# A nanobody against an Aquificaceae thioredoxin domain

The target is a thioredoxin domain-containing protein from Aquificaceae, possibly just one domain of it.

Target sequence: MWEGFEELTDKDIYDRAISGDKPAVVIFIKPEDPENERWFSLFSRLQRLYGDKVNFFYMDTSKTTSYQDLGIFVFPTVLYFRDTMELDRHDYFPSEEEVERSIRRLLRL

Starting nanobody: QVQLVESGGGVVQPGRSLRLSCAASGSTSSIGSMGWYRQAPGKQRELVASIYIPRSITNYADSVKGRFTISRDNSKNTMYLQMNSLKPEDTAVYYCYAKVVTVLPSGPRRFGFYWGQGTQVTVSS

Modelled complex:
Amino acid sequence: MWEGFEELTDKDIYDRAISGDKPAVVIFIKPEDPENERWFSLFSRLQRLYGDKVNFFYMDTSKTTSYQDLGIFVFPTVLYFRDTMELDRHDYFPSEEEVERSIRRLLRL
Amino acid sequence: QVQLVESGGGVVQPGRSLRLSCAASGSTSSIGSMGWYRQAPGKQRELVASIYIPRSITNYADSVKGRFTISRDNSKNTMYLQMNSLKPEDTAVYYCYAKVVTVLPSGPRRFGFYWGQGTQVTVSS
Repeated sequence: MWEGFEELTDKDIYDRAISGDKPAVVIFIKPEDPENERWFSLFSRLQRLYGDKVNFFYMDTSKTTSYQDLGIFVFPTVLYFRDTMELDRHDYFPSEEEVERSIRRLLRL
Repeated sequence: QVQLVESGGGVVQPGRSLRLSCAASGSTSSIGSMGWYRQAPGKQRELVASIYIPRSITNYADSVKGRFTISRDNSKNTMYLQMNSLKPEDTAVYYCYAKVVTVLPSGPRRFGFYWGQGTQVTVSS
């Protein structure tokens, strides 16, 4: 389902997303959640537009615990990281305009 | 900044016990969780045990459940891993880690992830 997105683990989320060389969009999911399909559809469109400047990841929260430290209690949730900082999050299904606004913030546009 | 120093590794016979320590120093009030990873030769680093400090929630790899116990000394910022009934397959370099969350008064959350240098555990007859 998450073609074009890399899966993160607890071991690599910090180096690859939180303090990665490029800004990152990370979607925290539960497997088998019917919501995943529309979240993937939305973020795939943004990945197509911004994927050369922003890394797109997902994390399966049935196999990981990093969501606890990040204060995530609703799924799916997306977080936006740059230079060790969480600049934005959506714990509800965002509009395309909202996602693009958060991505432009990551890129300082 | 958080610095982590592991100790307590060594060479032991199968069935024996070791206790690893991880002492944290620096900005330790912002530590949200701590734990242990291990890496055996030719294998990927794997989670062994973790503790989520605000709620004292512990997690263990299936391969160590019932044999290993993670704990903290509240007064010393030191985390321990009690390793009982050691097996040759537990042979690895054990790494302590800490995850730090800083919430700025008017700004975003800032995250840090810190590793120790590792301590060798060897279980052989």

Every structure and binding change here comes from computation, and none is confirmed by measurement. Residues are numbered sequentially along each chain, not by an antibody scheme.

The starting binder leans on CDR3. Its R109 and F111 form backbone hydrogen bonds with target E86 and T84, while R110 hydrogen-bonds to target D83 and T84. The F111 ring lies against target I18, L70, F81 and E86, and F113 rests on target Y14. Binder S33 and K99 engage target D69, Y52 of CDR2 meets target Q68, and framework Y37 touches target K11.

Each variant makes swaps in the parent, the best binder so far.

## The CDR3 loop

What happens to binding with T to S at position 102 and F to D at position 113?

Result: It is predicted to go down, and the parent stays. In the parent, T102 has no stable contact and F113 lies on target Y14. Aspartate replaces that ring with a charge near acidic target residues, a possible cost, but the variant has no reliable pose to check.

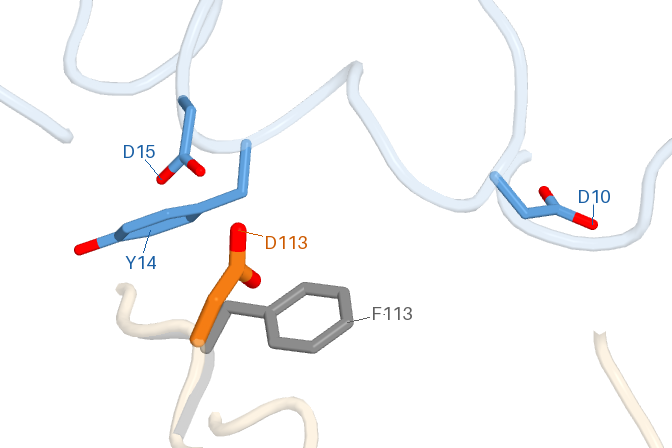
F to D at position 113, overlaid on the parent's pose near target D10, Y14 and D15, with the old side chain gray, the new one orange and target residues blue. Throughout, dashed lines are the polar contacts of just the one model drawn; only those that persist from model to model count as bonds in the text.

Does P to L at position 108 gain or lose affinity?

Result: It gains a great deal of predicted affinity and becomes the parent. Proline only grazes target E86 and L87, whereas leucine settles against M85 and L87. The longer, branched side chain probably buries more of this hydrophobic patch on the target's strand.

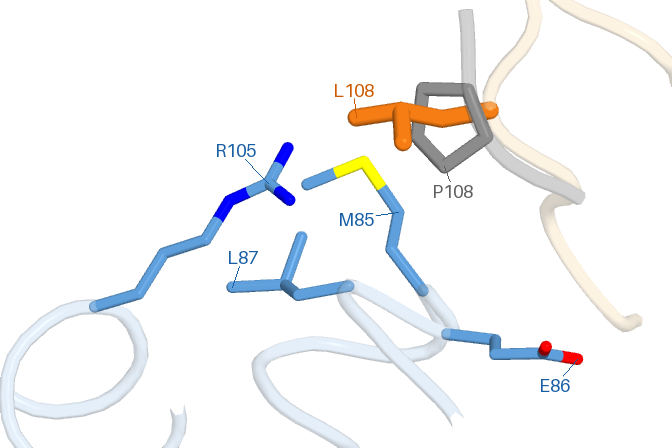
P to L at position 108, with target M85, E86, L87 and R105.

## CDR2 and the neighbouring loops

Is Y to Q at position 52 worth synthesizing for tighter binding?

Result: No, it is predicted to bind worse. Tyrosine lies against target Q68 and D69 and hydrogen-bonds to the Q68 backbone. Glutamine hardly reaches either, suggesting that a polar group cannot replace the broad ring.

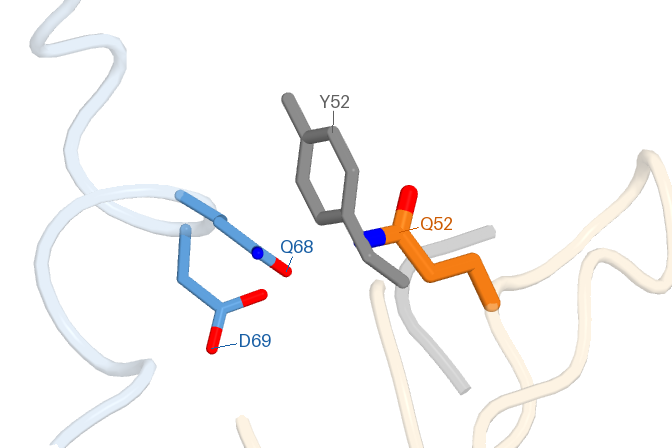
Y to Q at position 52, with target Q68 and D69.

What happens to binding with N to L at position 59, K to S at 99 and F to I at 111?

Result: Predicted binding falls. L59 makes fuller contact with target T65, and I111 keeps phenylalanine's partners. S99 still touches target D69 but cannot form lysine's salt bridge, and binder R110 loses its bond to the target D83 backbone. New contacts appear elsewhere, including binder Y52 on target F73, and no single swap can be blamed.

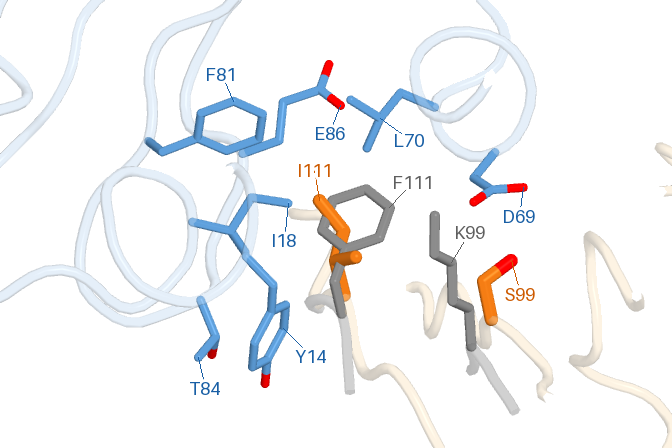
F to I at position 111 and K to S at 99, with target residues including I18, D69, L70 and F81.

Does the variant with G to Y at position 32, V to T at 101 and F to L at 111 gain or lose affinity?

Result: It loses much of its predicted affinity. The parent's G32 and V101 only brush target D69, while F111 sits among target I18, L70 and F81. Crowding at 32 or a poorer fit at 111 could matter, but no dependable pose emerges.

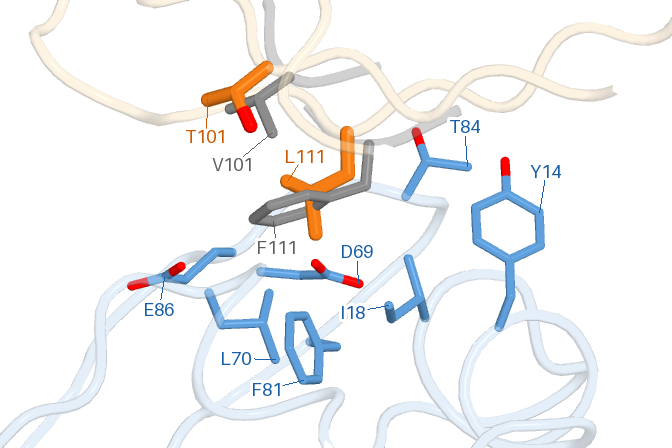
F to L at position 111 and V to T at 101, with target residues including I18, D69, L70 and F81.

Is N to H at position 59 with R to I at 109 worth making?

Result: No, it is expected to bind far worse, and its placement is uncertain. N59 scarcely touches target T65, but R109 forms a salt bridge with target E86 and a hydrogen bond to the L70 backbone. Isoleucine's side chain can do neither, making it the likelier culprit.

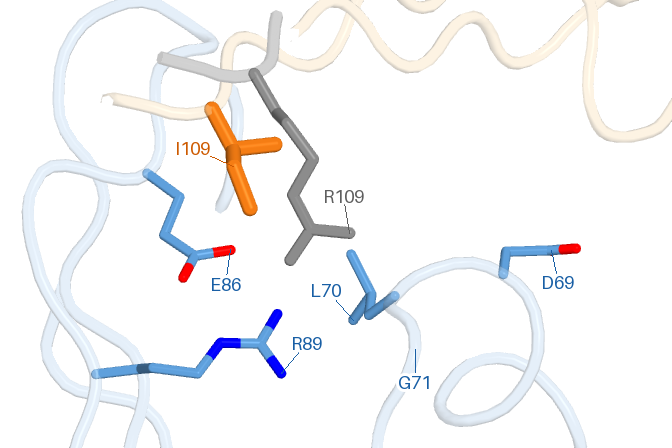
R to I at position 109, with target D69, L70, G71, E86 and R89.

What happens to binding with Y to A at position 52 and G to E at 112?

Result: Predicted binding drops sharply. Alanine gives up tyrosine's hold on target Q68 and D69. Glutamate rests on target Y14, which glycine only grazed, but binder L108 leaves target L87 and R110 loses its bond to target D83. Despite new contacts elsewhere, CDR3 appears less well seated.

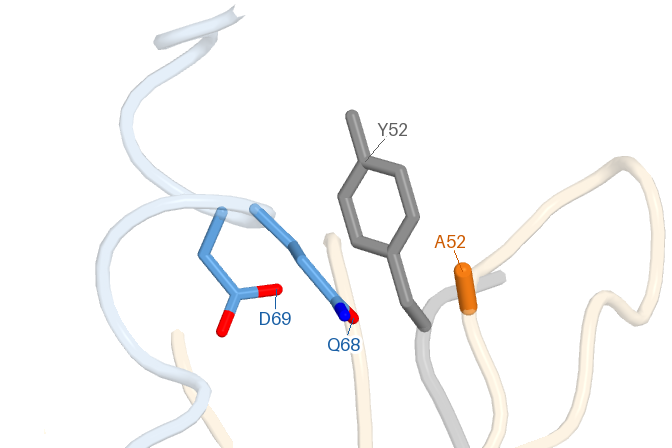
Y to A at position 52, with target Q68 and D69.

## CDR2 and the CDR3 edge

Does S to G at position 56 gain or lose affinity?

Result: Neither; predicted affinity is about the same, and the parent stays. Neither residue has a lasting target contact, so the hydroxyl seems dispensable.

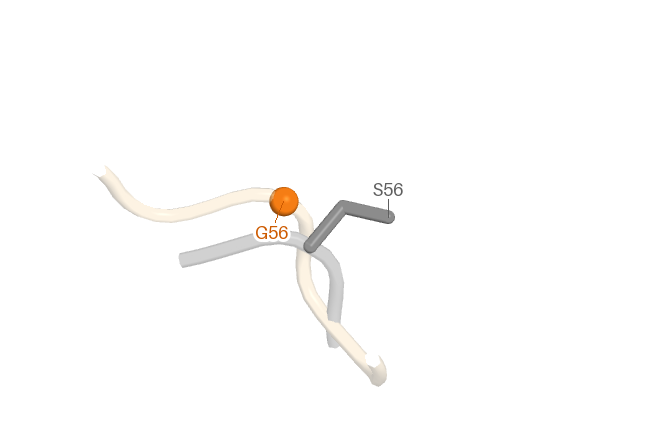
S to G at position 56, with no target residue close enough to draw.

Is Y to A at position 52, on its own, worth synthesizing?

Result: No, it is predicted to bind worse. A methyl group cannot span the gap to target Q68 and D69. The loss is smaller than with E112 also present, suggesting that the glutamate adds a cost of its own.

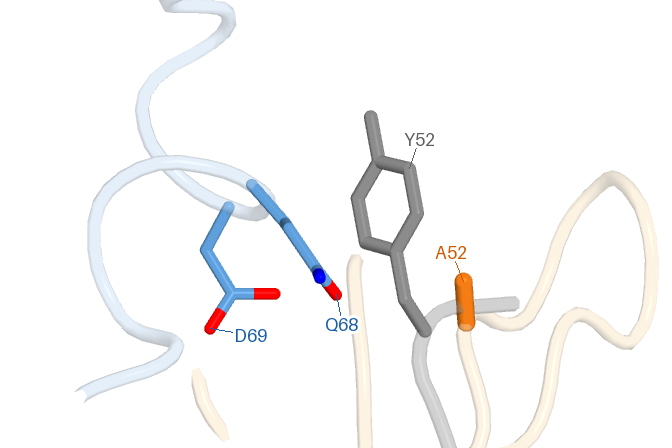
Y to A at position 52 as a single swap, with target Q68 and D69.

What happens to binding with I to Y at position 57 and R to K at 110?

Result: It is predicted to stay put, so the parent is kept. Either residue at 57 only skims target Q68. Lysine loses arginine's hydrogen bonds to target D83 and T84 but lies along T84 and M85, so a long, positive side chain may be enough here.

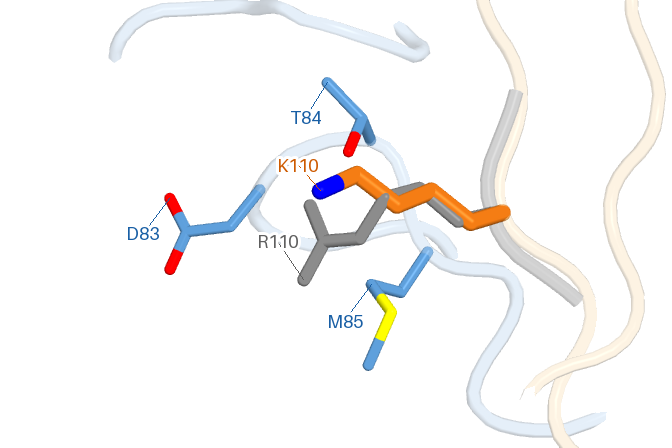
R to K at position 110, with target D83, T84 and M85.

## Around target Y14, D69 and F73

Does the variant with K to L at position 99 and F to N at 113 gain or lose affinity?

Result: It gains predicted affinity and becomes the parent. Leucine trades the salt bridge to target D69 for packing against both Y14 and D69. N113 stays on Y14, as phenylalanine did, and adds a hydrogen bond through its backbone. Binder Y52 loses its bond to target Q68 but reaches F73. A closer fit around Y14 may outweigh the lost bonds, though the swaps share the credit.

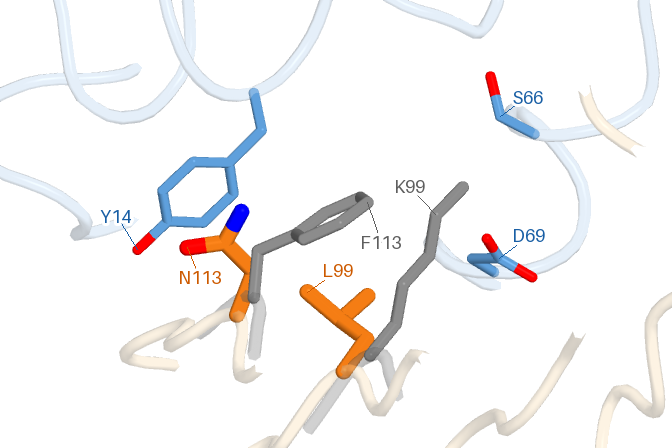
K to L at position 99 and F to N at 113, with target Y14, S66 and D69.

Is the variant with G to D at position 32, F to W at 111 and G to T at 112 worth making?

Result: Yes, it is predicted to bind better and becomes the parent. Tryptophan keeps the backbone bonds to target Y14 and T84 and the contact with L70, exchanges I18 and F81 for D69, and hydrogen-bonds to E86. Its ring NH offers a donor that phenylalanine lacks. D32 and T112 only brush target D69 and Y14, so W111 is a plausible but unproven source of the gain.

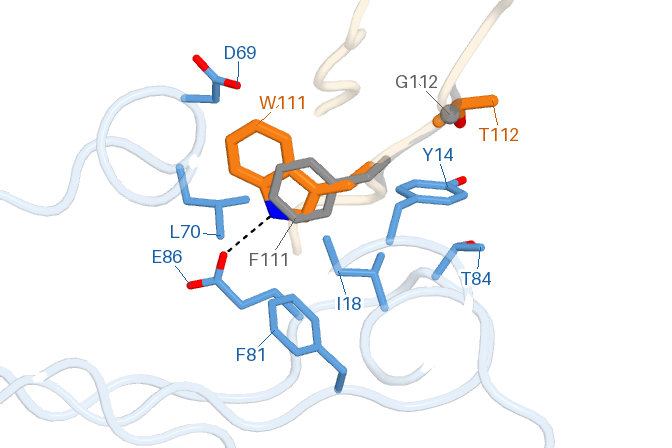
F to W at position 111 and G to T at 112, with target residues including Y14, D69, L70 and E86.

What happens to binding with R to L at position 55, I to L at 57 and N to Y at 113?

Result: It is predicted to fall steeply. Both leucines keep their predecessors' contact with target F73. Y113 still touches target Y14, but the backbone bonds to Y14 from binder positions 113 and 111 disappear, as does the L99 contact there. Tyrosine's bulk may disturb this cluster, and new contacts with target G71 and D69 do not appear to compensate.

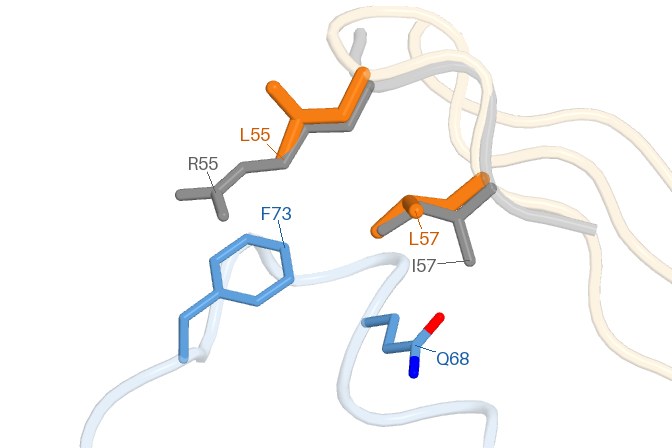
I to L at position 57 and R to L at 55, with target Q68 and F73.

## Contacts across the three loops

Does Y to V at position 52 gain or lose affinity?

Result: It loses predicted affinity heavily, with no trustworthy pose. The parent's tyrosine spans target Q68, D69 and F73. Valine is hydrophobic but probably too short to cover that surface.

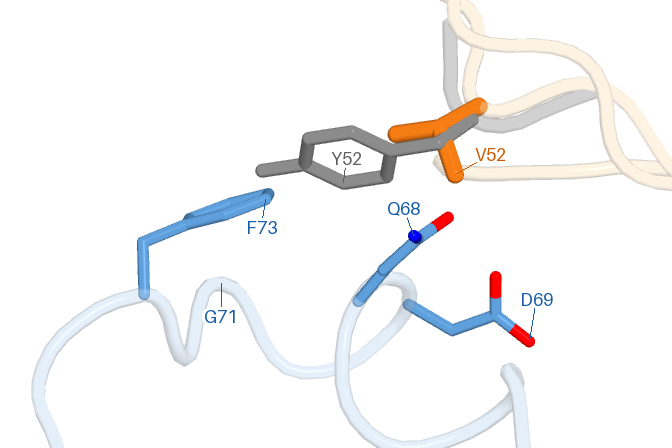
Y to V at position 52, overlaid on the parent's pose near target Q68, D69, G71 and F73.

Is the variant with D to S at position 32, Y to T at 52 and R to L at 109 worth synthesizing?

Result: No, it is expected to bind far worse. Beyond altering a faint contact with target D69 at 32, it removes the ring at 52 and the salt bridge from 109 to target E86. Either loss could matter, but the pose is too uncertain to tell.

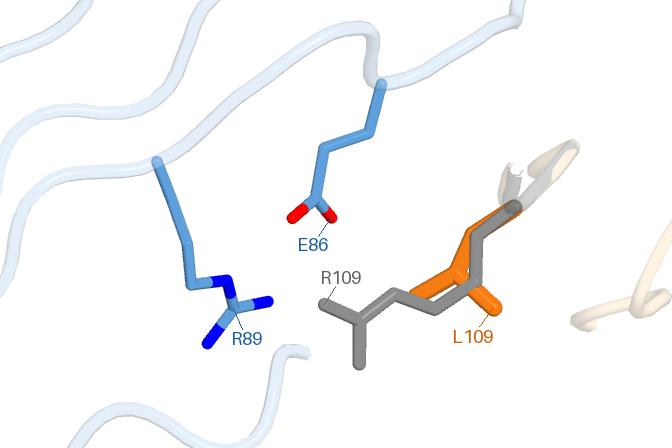
R to L at position 109, with target E86 and R89.

What happens to binding with L to P at position 108 and W to F at 111?

Result: Predicted binding goes far down. Proline keeps target L87 but lets go of M85. Phenylalanine touches target L70, F81 and E86, yet loses the D69 contact and the E86 hydrogen bond. Both reversions plausibly contribute.

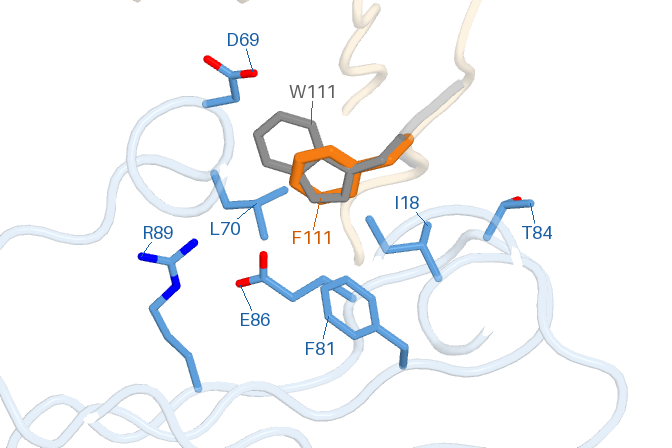
W to F at position 111, with target residues including D69, L70, F81 and E86.

Does the variant with S to Y at position 33, R to T at 110 and T to R at 112 gain or lose affinity?

Result: It suffers a large predicted loss and has no reliable pose. In the parent, S33 hydrogen-bonds to target D69, R110 holds target D83, T84 and M85, and T112 grazes target Y14. Tyrosine may be too large and threonine too short, but the effects cannot be separated.

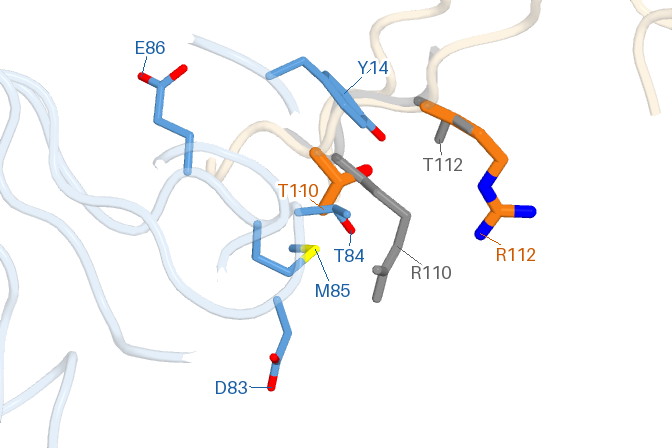
R to T at position 110 and T to R at 112, overlaid on the parent's pose near target Y14, D83, T84, M85 and E86.

Is N to K at position 59 with W to F at 111 worth making?

Result: No, it is predicted to bind far worse. Lysine keeps target T65 but loses asparagine's hydrogen bond to Q68, and phenylalanine again forfeits the bond to target E86. Framework contacts with target D10 and K11 also vanish. Both variants restoring F111 fare badly, which supports tryptophan without isolating it.

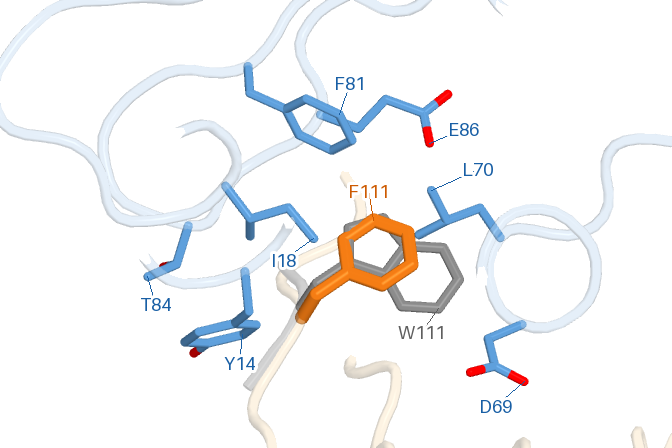
W to F at position 111, with target residues including Y14, D69, L70 and E86.

## The whole interface

The best design carries D32, L99, L108, W111, T112 and N113. It is predicted to bind far better than the start, with a confidently modelled interface.

Final nanobody: QVQLVESGGGVVQPGRSLRLSCAASGSTSSIDSMGWYRQAPGKQRELVASIYIPRSITNYADSVKGRFTISRDNSKNTMYLQMNSLKPEDTAVYYCYALVVTVLPSGLRRWTNYWGQGTQVTVSS

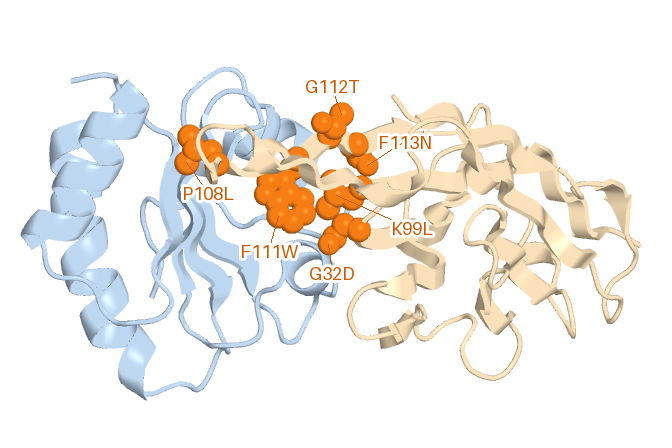
The final complex, with the target pale blue, the binder pale orange and side chains that differ from the start as orange spheres.

The predictions favor a CDR3 whose backbone pairs with target T84 and E86. Leucine at binder position 108, covering target M85 and L87, is the clearest single gain. Beside it, they favor arginine at 109 for target E86, a long positive residue at 110, and tryptophan at 111 to meet target L70 and E86. Around target Y14, L99 and N113 are favored as a pair. Tyrosine at 52 suits target Q68, D69 and F73, and the small polar S33 and N59 supply hydrogen bonds to D69 and Q68.

They argue against smaller residues at 52 and proline at 108. Less certainly, since these swaps come in combinations, they disfavor aliphatic residues at 109, charges at 112, and aspartate or tyrosine at 113.